Residue replacements in a nanobody directed at a UBC core domain

The target is a UBC core domain-containing protein from sordariomyceta.

Target sequence: MTKHLQRRLLRDITELQQEPYPSVSLHTRDDDLRRACLVLRPEGWMPMHTTVIFVDRYPLVAPQIMMNTVVNHPNVIGSYICASVLNTFEGYTPSYTLKGIAIQMLSFFNS

Starting nanobody, numbered sequentially along the chain: DVQLVESGGGLVQPGGSLRLSCAASESIFRGNTMAWYRQGPGEQRELVAVILVGGSTFYADSVKGRFTISRDNAKNMVYLLMSNLRPEDTAVYYCNRLFGSPWGQGTQVTVSS

This is the structural model for those sequences.
């Protein structure tokens, strides 16, 4: 892992843990910056546990976010979340941090 | 106002152990990811170990398996247990919140061979 990617991942993780956003929590494992558990608690839903995987070209390429909770939503197919903010060629922009992405996902599920 | 005080450095033989301590002000420590950095002679300061708010730890490859970072949230203390020390670990060691400033004076670790 490059030092630039390491620095960005530490910054993203620290931002969300030090300045928590309501209904979002982030859990990490020892010695694994590329994978985290992101828990979203959109109003009206059971807590949604997701796995976040940062690919080598992050932040130029969106992280992979997989749903681990059984969610009855037309844009959630098994573990796949069909959301433009998660698509590098649609709504994702490298200016999003992980916190920014999480906020957009909460909005995606809130009605 | 003294915000960061590193201690526990010293002269040690290769293979030896040291335990570094860092007393941080509440404003630097509370709710923040904490880290140890080191700066060798003529080198830039480098990240050595990180302990996140949630307790997860990350280490530079050069120290993984030999160093252990820990924190005491009640006392605003951060520790670095260094084992199996090598001459290349010789540096001034600094603690801070991750990506923070300003810096303390650091504590010198010298591994003589």
């Amino acid at each position: 892992m490059t030092k630039h990617l390491q620095r960005r991942l530490l910054r993203d993780i620290t931002e969300l843990q030090q300045e928590p956003y309501p209904s979002v929590s982030l859990h990490t494992r020892d010695d694994d910056l590329r994978r985290a558990c992101l828990v979203l608690r959109p109003e009206g839903w059971m807590p949604m546990h997701t796995t976040v995987i940062f690919v080598d070209r992050y932040p130029l390429v969106a992280p992979q976010i997989m749903m681990n909770t059984v969610v009855n939503h037309p844009n959630v197919i098994g573990s796949y979340i069909c959301a433009s903010v998660l698509n590098t060629f649609e709504g994702y922009t490298p200016s999003y941090t992980l916190k920014g992405i999480a906020i957009q996902m909460l909005s995606f599920f809130n009605s | 106002d003294v915000q960061l005080v590193e201690s526990g450095g010293g002269l040690v033989q290769p293979g030896g152990s040291l335990r570094l301590s860092c007393a941080a002000s509440e404003s630097i420590f509370r709710g923040n990811t904490m880290a140890w950095y080191r700066q060798g002679p003529g080198e830039q300061r480098e990240l050595v170990a990180v302990i996140l708010v949630g307790g997860s730890t990350f280490y530079a490859d050069s120290v993984k398996g030999r160093f252990t970072i820990s924190r005491d949230n009640a006392k605003n203390m951060v520790y670095l247990l260094m084992s199996n020390l090598r001459p290349e670990d010789t540096a001034v060691y600094y603690c801070n919140r991750l990506f923070g400033s300003p810096w303390g004076q650091g504590t010198q670790v010298t591994v003589s061979s």

Structures and binding effects alike are evaluated in silico, not measured.

Design 1. Threonine goes in place of Ser56 in the binder's CDR2. The predicted effect on affinity is strongly detrimental. Ser56 hydrogen-bonds to both the backbone and the side chain of target Thr28. Threonine keeps a hydroxyl and adds a methyl group, but the variant yields no reliable bound structure, so contacts cannot explain the loss. The starting sequence remains the working design.

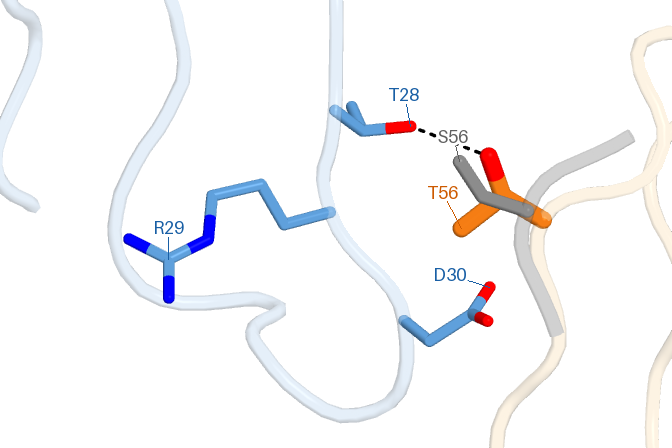
Threonine in place of Ser56 near target Thr28, Arg29 and Asp30, with the old side chain gray, the new one orange and target residues blue. Only one of the repeated predictions is pictured each time, with dashes for its possible hydrogen bonds; the text follows the consensus of the predictions, so the two can differ.

Design 2. With proline in place of Asn32 in CDR1 and leucine in place of Phe58 in CDR2, the nanobody is expected to bind far less tightly. Asn32 hydrogen-bonds to target Gln18, while Phe58 rests against target Asp31, Asp32 and Leu33. The variant cannot be placed with confidence, and either the missing amide or the missing ring could be responsible.

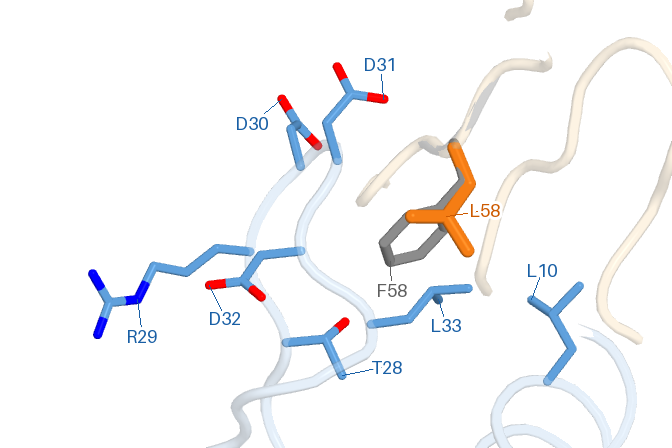
Leucine in place of Phe58, overlaid on the earlier pose, near target Asp31, Asp32 and Leu33.

Design 3. The variant with threonine in place of Asn32 and arginine in place of Thr57 in CDR2 binds far better, according to the prediction. Arg57 keeps the backbone hydrogen bonds to target Asp30 and Asp31 and adds a salt bridge to Asp30, a natural match for this acidic loop. Thr32 touches target Gln18 without the former hydrogen bond. Binder Thr33 and Val53 gain packing against the target helix, while Phe58 leaves target Asp31 and Asp32. Neither replacement can be credited alone, and both enter the working design.

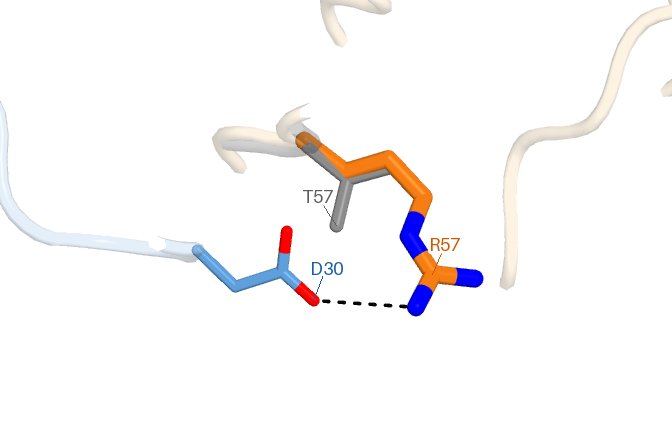
Arginine in place of Thr57, with target Asp30.

Design 4. If arginine goes in place of Ser56 and serine in place of Leu98 in CDR3, predicted binding drops sharply. Ser56 hydrogen-bonds to target Thr28, and Leu98 makes a hydrophobic contact with target Leu10. No dependable complex emerges, so crowding at position 56 and lost nonpolar surface at position 98 are only possible explanations.

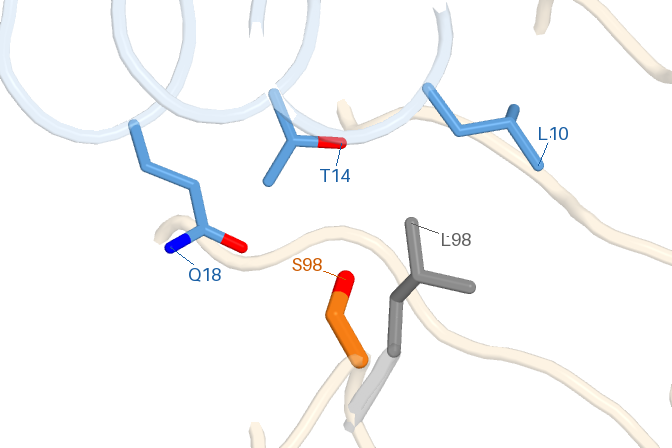
Serine in place of Leu98, overlaid on the earlier pose, with target Leu10, Thr14 and Gln18.

Design 5. With arginine in place of Gly31 in CDR1 and asparagine in place of Tyr59 in CDR2, predicted affinity rises above that of the working design. Position 31 only grazes target Gln18 before and after, and position 59 keeps its backbone hydrogen bond to target Asp31. Elsewhere, binder Gly54 gains a backbone hydrogen bond to target Gln17, while Ser56 loses its bond to the backbone of target Thr28 and Phe99 leaves target Leu10. These mixed shifts do not clearly explain the gain. Both replacements are carried forward.

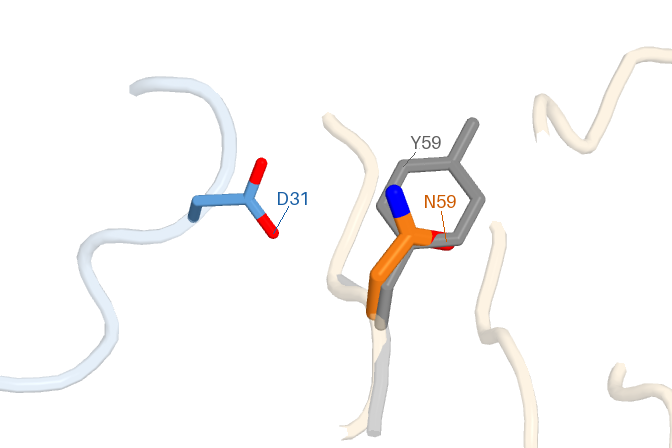
Asparagine in place of Tyr59, with target Asp31.

Design 6. Phenylalanine goes in place of Leu52 in CDR2, and the computed effect on affinity is beneficial. Leucine contacts only target Ile13, whereas the ring reaches target Leu10, Ile13 and Leu33. Binder Phe99 also regains target Leu10. The larger side chain probably fills the hydrophobic patch between the target's helix and loop more completely. Phe52 joins the working design.

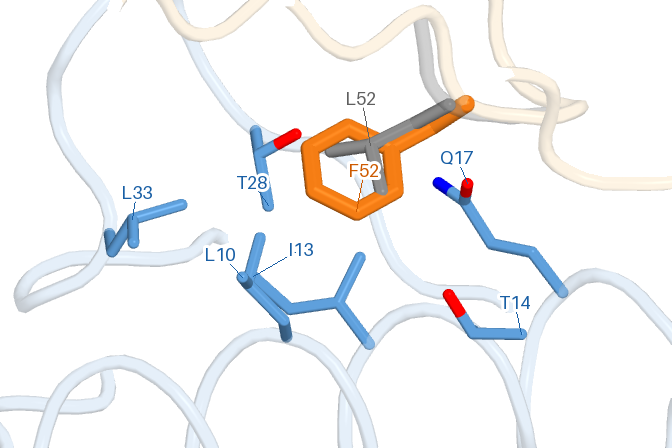
Phenylalanine in place of Leu52, with target residues including Leu10, Ile13 and Leu33.

Design 7. With isoleucine in place of Gly55 and threonine in place of Ser56, the nanobody is predicted to bind less tightly. Thr56 keeps serine's hydrogen bond to target Thr28 and its packing against Thr28 and Arg29. Gly55 brushes target Asp30, while Ile55 finds no lasting partner. The contacts explain little, though two branched residues may strain this CDR2 turn.

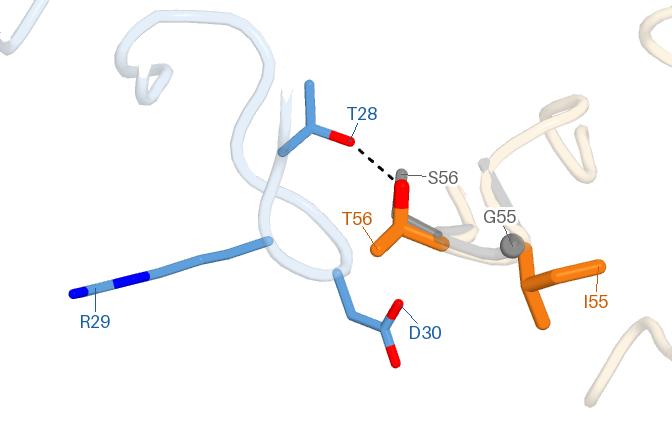
Isoleucine in place of Gly55 and threonine in place of Ser56, with target Thr28, Arg29 and Asp30.

Design 8. The variant with isoleucine in place of Val50 in CDR2 and glutamate in place of Phe99 in CDR3 is modelled as binding far worse. Ile50 still meets target Leu10. Glu99 forms a salt bridge with target Arg11 but gives up the ring's packing against target Arg7, Leu10 and Arg11, and binder Thr33 loses its backbone hydrogen bond to target Gln18. A matching charge appears a poor substitute for aromatic packing here, although Ile50 may share the blame.

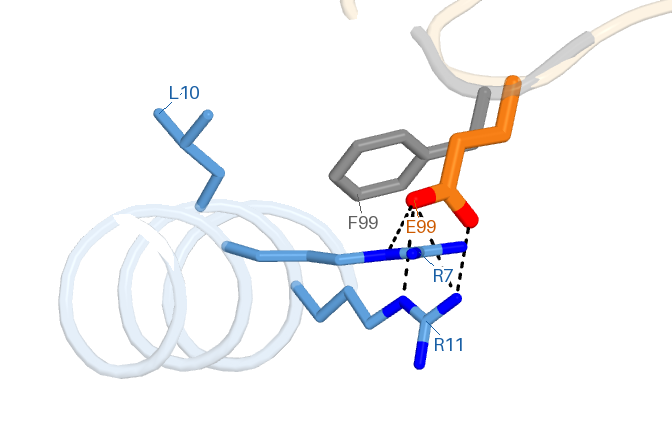
Glutamate in place of Phe99, with target Arg7, Leu10 and Arg11.

Design 9. If aspartate goes in place of Thr33 in CDR1 and lysine in place of Ser56, computed binding falls steeply. Asp33 preserves the hydrogen bonds to target Thr14 and Gln18. Lys56 lies against target Thr28 without bonding to it, and binder Val53 and Gly54 lose their contacts around target Gln17. A partly buried charge at position 33 or a long side chain displacing CDR2 could account for the result.

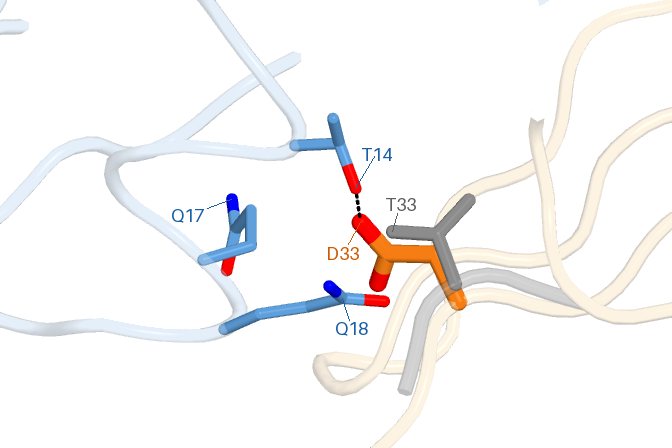
Aspartate in place of Thr33, with target Thr14, Gln17 and Gln18.

Design 10. With leucine in place of Phe58 and lysine in place of Phe99, predicted affinity sinks far below that of the working design. Leu58 keeps target Leu33 and trades target Gln6 for Asp31. Lys99 holds none of the ring's contacts, perhaps because target Arg7 and Arg11 repel it. Both charges tried at position 99 thus lose the packing, though neither is tested alone.

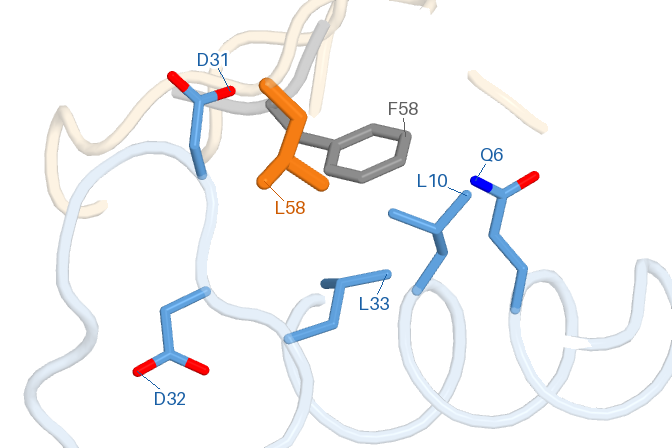
Leucine in place of Phe58, with target residues including Gln6, Asp31 and Leu33.

Design 11. Tyrosine goes in place of Ser56, and the expected effect on affinity is strongly detrimental. The hydrogen bond moves from target Thr28 to His27, and the ring lies against both while contact with target Arg29 disappears. Since this is the only replacement, it suggests that the site accommodates bulk poorly even when new contacts form.

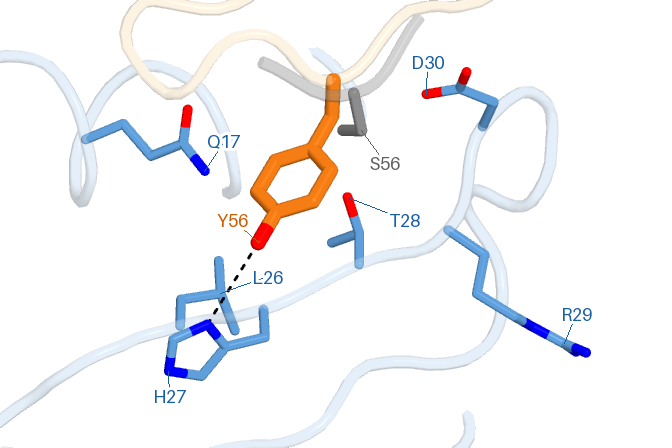
Tyrosine in place of Ser56, with target residues including His27, Thr28 and Arg29.

Design 12. With tryptophan in place of Ser56 and glutamine in place of Leu98, the nanobody is predicted to bind much less tightly. Trp56 spreads over target Gln17, His27 and Thr28 but lacks serine's hydrogen bond, and nearby binder residues Val53 and Arg57 lose some packing. Gln98 retains target Leu10 and adds a hydrogen bond to target Thr14. Bulk at position 56 is again a plausible cause, with the contribution of Gln98 unresolved.

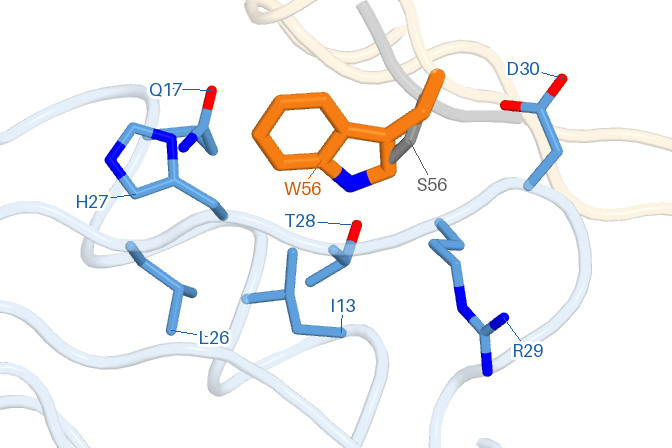
Tryptophan in place of Ser56, with target residues including Gln17, His27 and Thr28.

Design 13. The variant with threonine in place of Val50 and arginine in place of Val53, both in CDR2, is expected to bind far worse. The more polar Thr50 scarcely reaches target Leu10. Arg53 hydrogen-bonds to the backbone of target Gln17 and Gln18 but loses valine's packing against Gln18, and binder Thr33 loses its backbone bond to that residue. The new polar contacts apparently fail to repay the lost nonpolar ones.

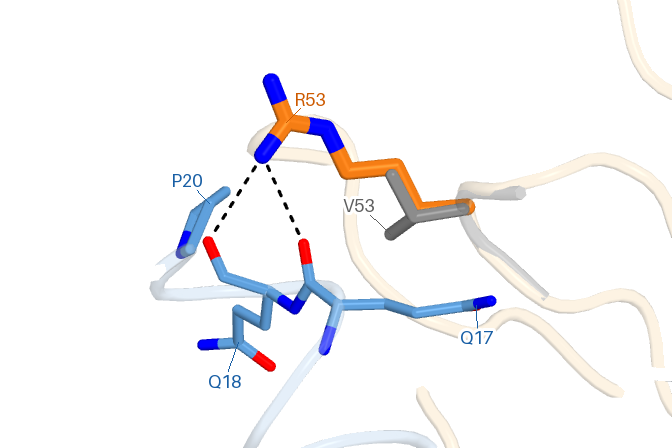
Arginine in place of Val53, with target Gln17, Gln18 and Pro20.

Design 14. If glycine returns in place of Arg31 and isoleucine goes in place of Ser56, modelled binding goes down. Position 31 stays at the fringe of target Gln18. Ile56 still sits against target Thr28 and Arg29 but has no hydroxyl to bond with, and binder Gly54 loses its hydrogen bond to target Gln17. Isoleucine may nudge CDR2 out of position, although an effect of removing Arg31 cannot be excluded.

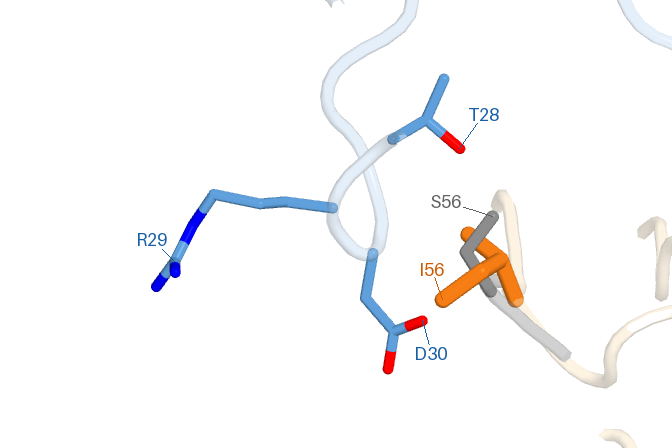
Isoleucine in place of Ser56, with target Thr28, Arg29 and Asp30.

Design 15. With leucine in place of Gly54 in CDR2, predicted affinity stays about level with the working design. The backbone hydrogen bond to target Gln17 survives and leucine adds packing there, while binder Ser56 loses packing against target Thr28. Gain and loss may cancel, and the replacement is not kept.

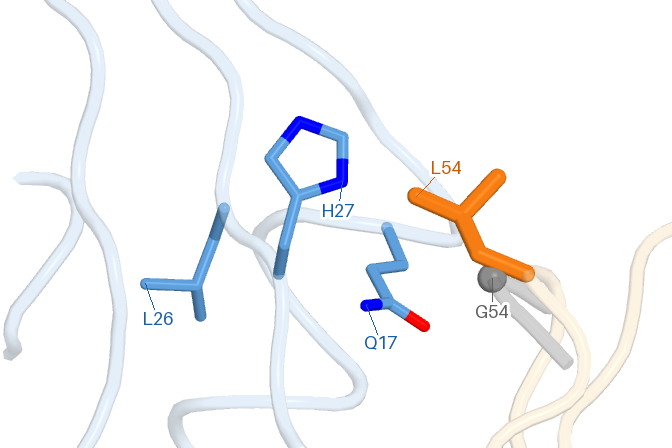
Leucine in place of Gly54, with target Gln17, Leu26 and His27.

Design 16. Glycine goes in place of Ser56 and alanine in place of Gly100 in CDR3, with essentially no effect on affinity expected. Gly56 only skims target Thr28 and Asp30, and position 100 has no persistent contact in either form. Losing the serine hydrogen bond at no evident cost suggests that small size matters more than the hydroxyl. The working design is unchanged.

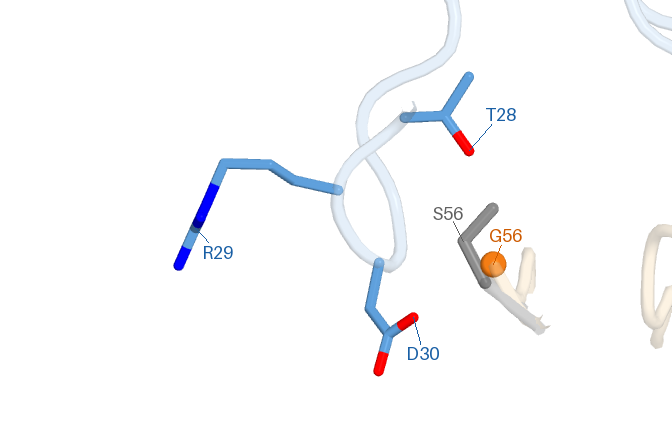
Glycine in place of Ser56, with target Thr28, Arg29 and Asp30.

Design 17. With threonine in place of Arg57 and methionine in place of Asn59, the nanobody is predicted to bind far less tightly. In the working design, Arg57 forms the salt bridge to target Asp30 and backbone bonds to Asp30 and Asp31, while Asn59 bonds to target Asp31 through both backbone and side chain. Neither new residue keeps a stable contact, which suggests that this stretch of CDR2 releases the acidic loop.

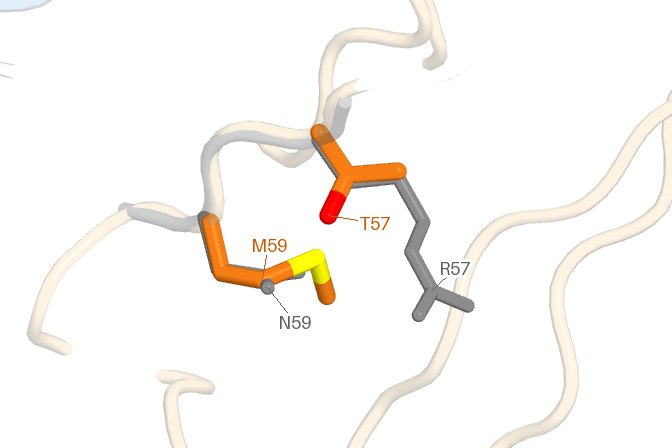
Threonine in place of Arg57 and methionine in place of Asn59, with the old binder overlaid on the new pose and no target residues drawn.

The best sequence overall is that of design 6, which is predicted to bind far better than the starting nanobody. It carries Arg31, Thr32, Phe52, Arg57 and Asn59.

Final sequence: DVQLVESGGGLVQPGGSLRLSCAASESIFRRTTMAWYRQGPGEQRELVAVIFVGGSRFNADSVKGRFTISRDNAKNMVYLLMSNLRPEDTAVYYCNRLFGSPWGQGTQVTVSS

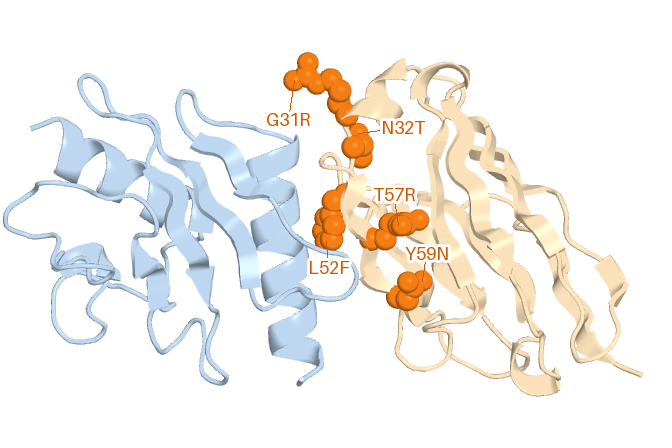
The final complex, with the target pale blue, the binder pale orange and side chains that differ from the start as orange spheres.

The predictions favor a binder that covers the target's hydrophobic patch and grips the neighboring acidic loop. On the patch, the clearest evidence supports phenylalanine at binder position 52, spanning target Leu10, Ile13 and Leu33. Nonpolar Val50, Phe58 and Leu98 on the binder surround the patch, and Phe99 lies across target Arg7, Leu10 and Arg11. At target Asp30 and Asp31, the favored designs combine backbone hydrogen bonds with a positive Arg57 and a polar Asn59. Binder Thr32, Thr33, Val53 and the backbone of position 54 hold target Thr14, Gln17 and Gln18.

The predictions also favor a small residue at binder position 56, serine or glycine, since every design with anything larger there fares worse. They argue against charge at positions 33, 53 and 99 and against polar residues at 50 and 98, although that evidence comes from paired replacements. On this surface, a new hydrogen bond or salt bridge is not enough to improve predicted binding when the hydrophobic packing around target Leu10 is lost.